# Fitting an antibody to a periplasmic heavy metal sensor

How do you grip a surface that is oily in one place and charged right next door? Nonpolar side chains are favorable to bury, but covering a charge strips away water that something must replace. Our target, a periplasmic heavy metal sensor from Prevotellaceae (possibly one domain of it), poses this problem on a mostly helical patch.

Target sequence: MNKTCVQRMITLFIGLLLTEILAAQPKEGFDPERFQADLEQFITAEAVLTAQEAAIFFPVYREMRKEQYAIFGQMKRYRFTDVTDDKASHKAIEEKDKLDIQIKELQQKYHDKFMKLLPAGKVLKIIKAEDKFHRQAFRRMAKRKPH

The binder is an antibody Fv, the variable domains of a heavy chain (HC) and a light chain (LC).

Starting sequences: VH: EVQLVESGGGLIQPGGSLRLSCVVSGFDIIMYIYSWIRQAPGKGLEWVSVIRFDGNTYYADSVKGRFTISRDSSQNTLYLQMNSLRAEDTAVYYCARAFLYIDAWGQGTLVTVSS VL: DIQMTQSPSPLSASVGDRVTITCQASQDIRQLLNWYQQKPGKAPKLLIHDANTLHAGVPSRFSGSGSGTDFTFTISSLQPEDIATYYCQQDYSKPYTFGGGTKVEIK

A model of the two together, with the target as the first chain:
Amino acid sequence: MNKTCVQRMITLFIGLLLTEILAAQPKEGFDPERFQADLEQFITAEAVLTAQEAAIFFPVYREMRKEQYAIFGQMKRYRFTDVTDDKASHKAIEEKDKLDIQIKELQQKYHDKFMKLLPAGKVLKIIKAEDKFHRQAFRRMAKRKPH
Amino acid sequence: EVQLVESGGGLIQPGGSLRLSCVVSGFDIIMYIYSWIRQAPGKGLEWVSVIRFDGNTYYADSVKGRFTISRDSSQNTLYLQMNSLRAEDTAVYYCARAFLYIDAWGQGTLVTVSS
Amino acid sequence: DIQMTQSPSPLSASVGDRVTITCQASQDIRQLLNWYQQKPGKAPKLLIHDANTLHAGVPSRFSGSGSGTDFTFTISSLQPEDIATYYCQQDYSKPYTFGGGTKVEIK
């Protein structure tokens, strides 16, 4: 099993989870609009987007992010199911699997849209940049643990 | 408001040439994909050509080598140069704007190729 | 090239009827399918994009569904102003081909 393949499969979920955790922090120290701006600036630099490419791409990218948060919010609800209740647990697994499938279908839908806007090679650079940004942000959060 | 206005249609003999223009107003032409789409009398819609954000072009096989799509960003105008015209090129020619899908069409200009 | 096959054509219905038009792609186009309305002497007008998303300002009696190769366009209650030819179009792969059109007429 390739370590890089495992990281790619996990990275989108980590990025969604990280954003939810950071948004739940006290107002002091976290600014969701600044975090989004940093993400977009990182993608621009890493994927070498021109001003035209960025102006075309990011409005559609923000639509995807909005829909991702809506689906991910539904998953948050099912994370707190009482595992000692077998019937509730069974239903929670079914609903979680449906939401996981929805997220992957959403990702495919938006990757198709991105490829209508930009060449596929540029879209792949953007995906890699997004993955790298989230990995770096996750590592910074993990290092903030108390002594 | 978005407007696309085609012009340059008319009657031409087989083998002739014609240049269609589409003047775009209300936005910068380089921020969208533009297509020429034609409709023969009493027939359906046929995709003819496209120019993308970066200036790359594509053509339907039926017109490849004879038609050239281009744009002039200083005049906010899309062009279709049609050479070696044939009777089957007779149609109303529409210019169309797309970002992710076609969301605006011009009124069309009629090209009649007849001897 | 991806061939798009529309049916029926033509179609006659009464005011208030549910109208269904189908569109079949020659290969998997996911959900990258649009529906256009063209009234006589007019340019086409976008109704639905991405198979099932209503364009802004389009009445809710229009709907679309499907994915892969099989797609459906529905008018839930036909109105007199819905007399037109309807076209599907794939925008998955160039050239972005259209279906042959379905002319909807009032009985």

Numbering runs sequentially along each chain rather than following an antibody scheme. Binder residues carry HC or LC, and all others belong to the target. Each design makes one replacement in the parent, the best design so far. Every structure, gain, loss and tie here is a computational estimate, not a measurement.

## HC F99Y

HC Phe99, in the binding loop CDR-H3, rests against the target's Ile56, Val60 and Leu117. Does tyrosine here hurt binding? No, it is predicted to help, and this design becomes the parent.

The ring keeps those nonpolar neighbors, and HC Tyr99 adds a hydrogen bond to the Ile56 backbone. The gain probably comes from acquiring a polar anchor without sacrificing packing.

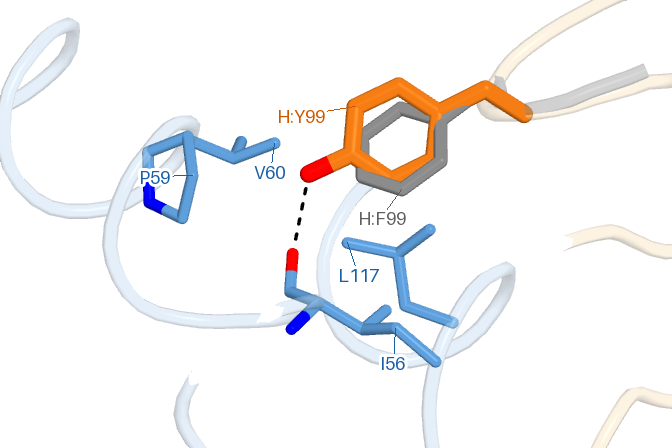
HC F99Y, with the old side chain in gray, the new one in orange, and target residues Ile56, Pro59, Val60 and Leu117 in blue. In every panel, a dashed line is a polar contact in that particular model; some don't hold up in repeat predictions, and the text doesn't count them.

## LC D91N

LC Asp91, in CDR-L3, lies against Lys116 and forms a salt bridge with it. What does asparagine do to affinity? It reduces predicted affinity, so the aspartate stays.

Asparagine still touches Lys116, but the salt bridge disappears, as does a backbone hydrogen bond from HC Leu100 to that lysine. Since aspartate and asparagine have nearly the same shape, the missing charge is the likely cause.

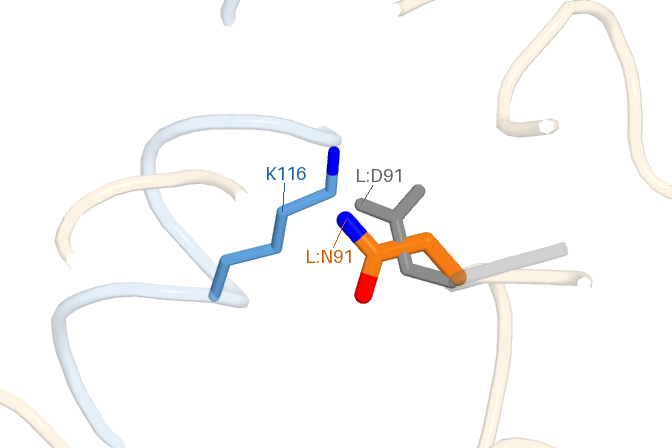
LC D91N beside the target's Lys116.

## HC Y99R

HC Tyr99 covers Ile56, Val60 and Leu117 and bonds to the Ile56 backbone. In the model, does arginine tighten or loosen the complex? It loosens it, and the parent stands.

Arginine retains only the packing against Ile56. A flexible, charged side chain seems a poor substitute for a ring on this oily patch.

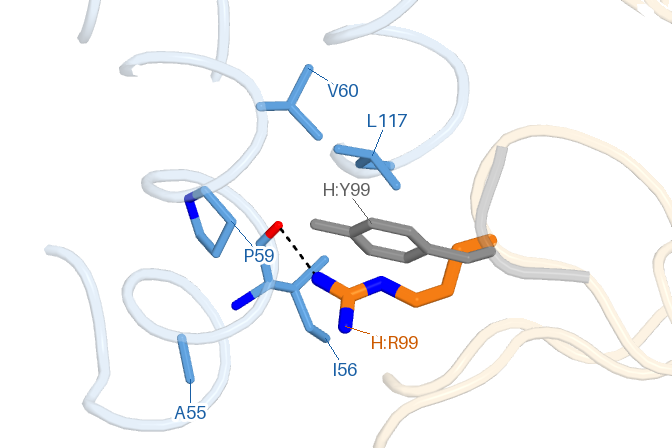
HC Y99R with the target's Ala55, Ile56, Pro59, Val60 and Leu117.

## LC R30Y

LC Arg30, in CDR-L1, contacts Gln108 and pairs with the negative charge of Asp112. Is tyrosine an improvement? No, it is a large predicted regression and is dropped.

The model cannot place this variant reliably, so its contacts are unknown. Tyrosine cannot form the salt bridge, which may account for the loss.

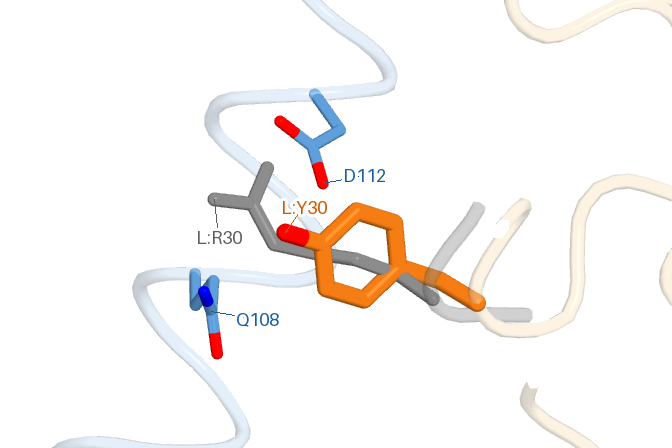
LC R30Y with the target's Gln108 and Asp112.

## HC Y99W

The parent's HC Tyr99 still meets Ile56, Val60 and Leu117. Does the larger tryptophan hurt binding? Yes, predicted binding suffers badly, and tyrosine remains.

Tryptophan touches Ile56, Pro59 and Leu117 but gives up Val60 and the hydrogen bond, while HC Phe53 picks up packing against Gln52. The bulkier ring may simply fit this patch less well.

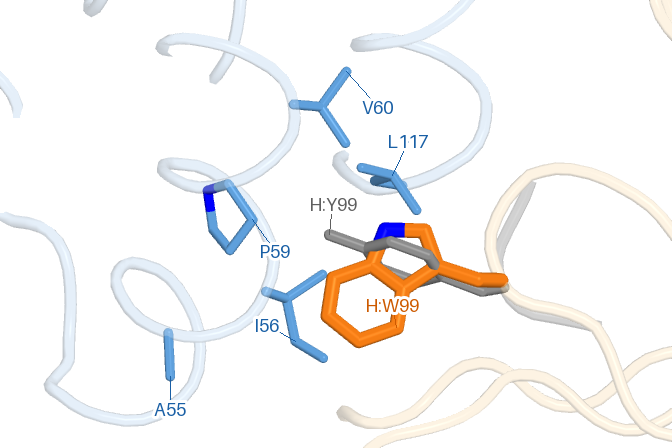
HC Y99W with the target's Ala55, Ile56, Pro59, Val60 and Leu117.

## LC Q31G

LC Gln31, in CDR-L1, has no consistent contact with the target. What does glycine do to affinity? It leaves the prediction about where it was, and the parent is retained.

Glycine makes no lasting contact either, suggesting that this side chain contributes little.

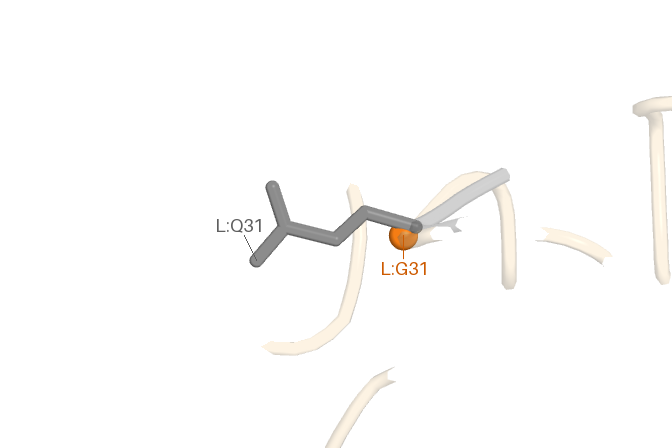
LC Q31G, with no target residue near enough to draw.

## HC L100D

HC Leu100, in CDR-H3, nestles among Val60, Lys113, Lys116 and Leu117, with its backbone bonded to Lys116. Does aspartate tighten or loosen the modelled complex? It loosens it greatly, so leucine stays.

No trustworthy binding geometry emerges. The nearby lysines might seem to invite an acid, but their stems are hydrocarbon, like the valine and leucine side chains. Burying a charge among them is probably costly.

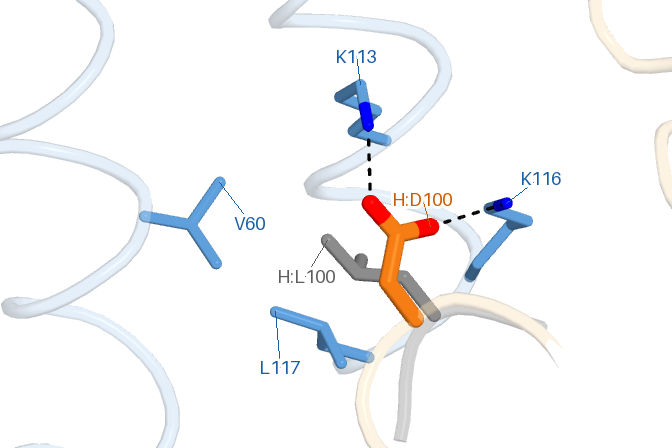
HC L100D with the target's Val60, Lys113, Lys116 and Leu117.

## LC L32N

LC Leu32, in CDR-L1, leans on Asp112 and Lys116. Does asparagine represent an improvement? Yes, predicted binding improves, and this becomes the parent.

Asparagine hydrogen-bonds to both residues and stays packed against Asp112. An amide can donate and accept hydrogen bonds, which likely suits this charged pair well enough to outweigh the accompanying loss of the HC Leu100 backbone bond to Lys116.

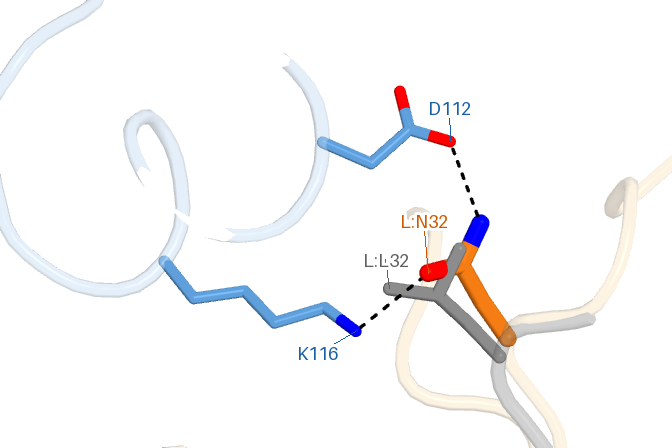
LC L32N with the target's Asp112 and Lys116.

## LC P95R

LC Pro95, in CDR-L3, has no regular partner on the target. Does arginine hurt binding? No, the model says it helps, and the replacement is carried forward.

Arginine finds no regular partner either, so the contacts do not explain this gain.

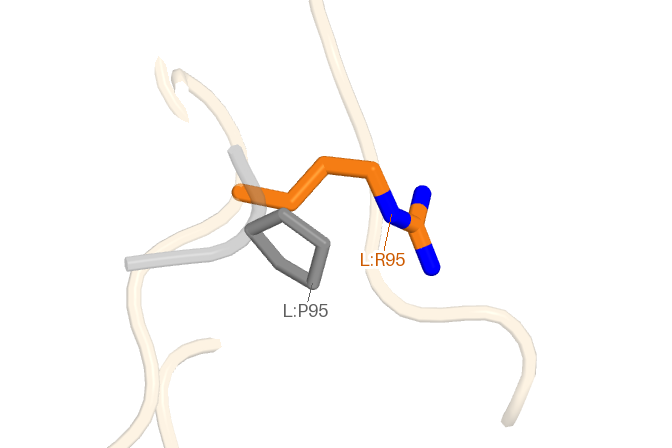
LC P95R, with no target residue within drawing range.

## HC N56S

HC Asn56, in CDR-H2, makes no sustained contact with the target. What happens to affinity with serine? The computed affinity hardly moves, and asparagine stays.

Serine also fails to engage the target, which is presumably why the exchange matters so little.

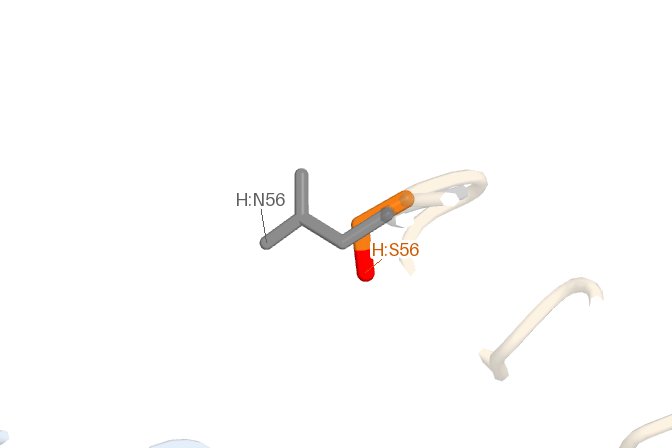
HC N56S, with no target residue close enough to show.

## HC Y99W in the updated parent

HC Tyr99 holds its hydrogen bond and its packing against Ile56, Val60 and Leu117, now in a parent carrying LC Asn32 and LC Arg95. Does tryptophan tighten or loosen this modelled complex? It loosens it and is discarded.

This time tryptophan preserves the packing contacts and the Ile56 backbone bond, and also reaches Pro59. Lost contacts therefore cannot explain the result, though a poorer match in size or shape might.

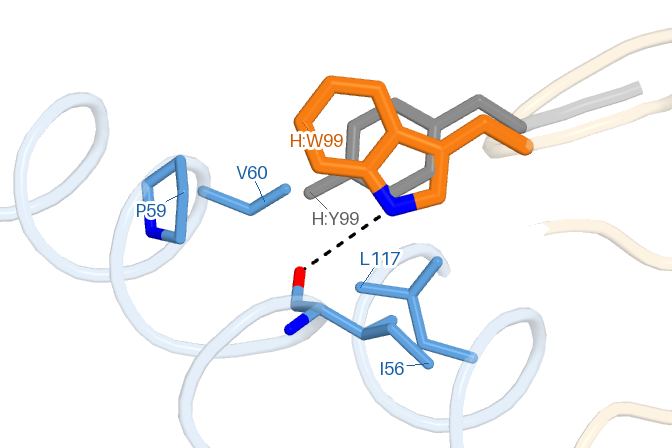
HC Y99W with the target's Ile56, Pro59, Val60 and Leu117.

## HC L100Y

HC Leu100 now sits against Val60, Lys113 and Leu117. Is the tyrosine variant a better binder? No, it is a predicted step backward, and leucine is kept.

Tyrosine contacts Val60, Lys113 and Lys116 and hydrogen-bonds to Glu63 and Lys113, but loses Leu117. Together with the aspartate result, this suggests that snug nonpolar packing is worth more here than added polar interactions.

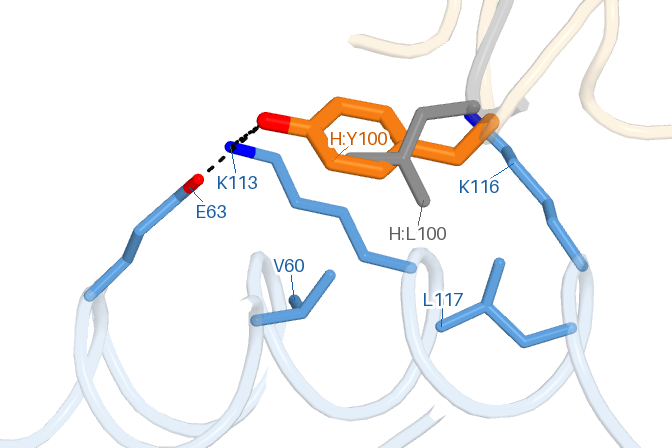
HC L100Y with the target's Val60, Glu63, Lys113, Lys116 and Leu117.

## LC S93T

LC Ser93, in CDR-L3, lacks a stable target contact. Does threonine hurt binding? No, predicted binding is essentially unchanged, and the parent keeps serine.

Threonine gains no such contact, so its extra methyl group apparently has little to act on.

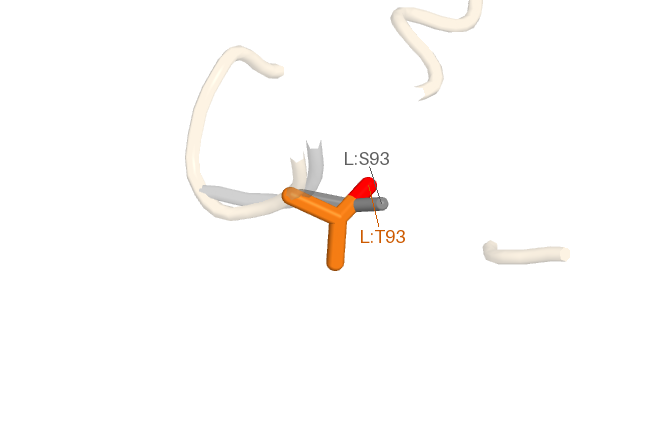
LC S93T, with no target residue near enough to appear.

## LC Q31G in the updated parent

In the current parent, LC Gln31 just grazes Lys109. What does glycine do to affinity now? It leaves predicted affinity much the same and is not adopted.

Glycine has no persistent contact, while elsewhere HC Arg52 settles against Lys116. The brush with Lys109 seems dispensable.

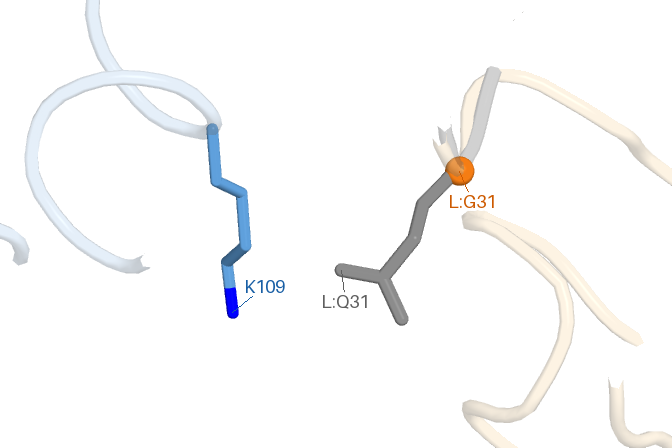
LC Q31G with the target's Lys109.

## HC D54E

HC Asp54, in CDR-H2, only skims Pro119, in a target loop. Does glutamate tighten or loosen the complex? Neither: the modelled complex is about as stable as before, and aspartate stays.

Glutamate skims the same proline. With no charged partner in contact, its longer reach probably buys nothing.

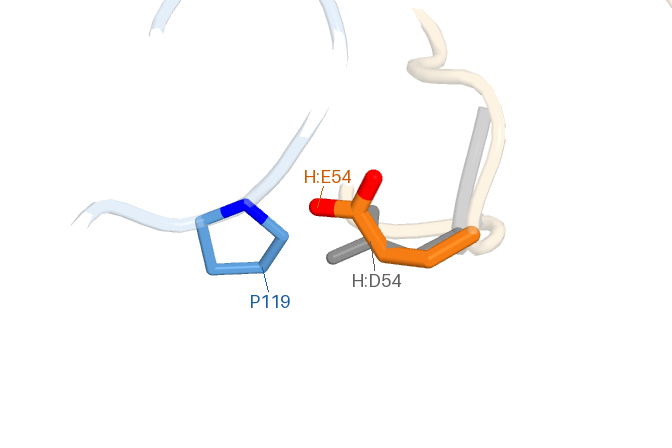
HC D54E with the target's Pro119.

## The resulting design: HC F99Y, LC L32N and LC P95R

The best design overall combines these three replacements. It is predicted to bind far better than the starting antibody, and its interface is modelled with confidence.

Final sequences: VH: EVQLVESGGGLIQPGGSLRLSCVVSGFDIIMYIYSWIRQAPGKGLEWVSVIRFDGNTYYADSVKGRFTISRDSSQNTLYLQMNSLRAEDTAVYYCARAYLYIDAWGQGTLVTVSS VL: DIQMTQSPSPLSASVGDRVTITCQASQDIRQNLNWYQQKPGKAPKLLIHDANTLHAGVPSRFSGSGSGTDFTFTISSLQPEDIATYYCQQDYSKRYTFGGGTKVEIK

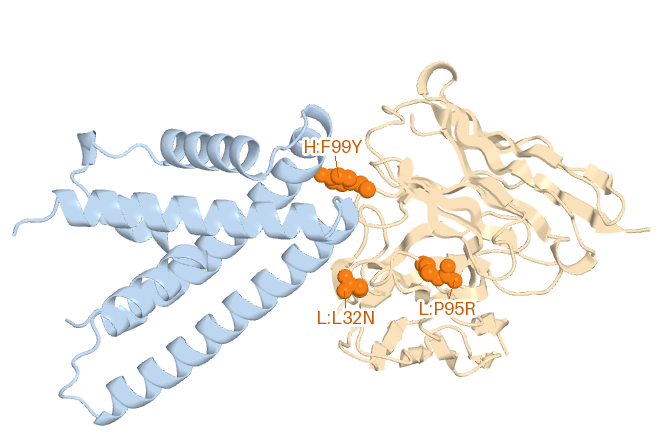
The whole final complex, with the target in pale blue, the binder in pale orange and the side chains changed by HC F99Y, LC L32N and LC P95R as orange spheres.

## What this target wants from a binder

The predictions favor a division of labor. The heavy chain covers the oily patch of Ile56, Val60 and Leu117. Of the residues tried, tyrosine does best at HC position 99, where it both packs and bonds to the target backbone, and nonpolar leucine does best at HC position 100. HC Met31 and HC Phe53 extend the packing, while HC Ile30 bonds through its backbone to Gln52 and HC Arg52 bonds to the backbone of Met115 and Lys116, though none of these four is tested by replacement.

The light chain answers the charges. The models favor positive LC Arg30 opposite Asp112, negative LC Asp91 opposite Lys116, and the small amide of LC Asn32 linking both target residues. LC Asp50, also untested, pairs with Lys113. LC Arg95 is favored for reasons the contacts do not reveal.

The predictions argue against removing the salt bridges at LC positions 30 and 91, putting arginine or tryptophan at HC position 99, or putting aspartate or tyrosine at HC position 100. The replacements tried at LC positions 31 and 93 and HC positions 54 and 56 make little computed difference. At this site, a new hydrogen bond appears to pay when the side chain carrying it also fits the space and suits its neighbors.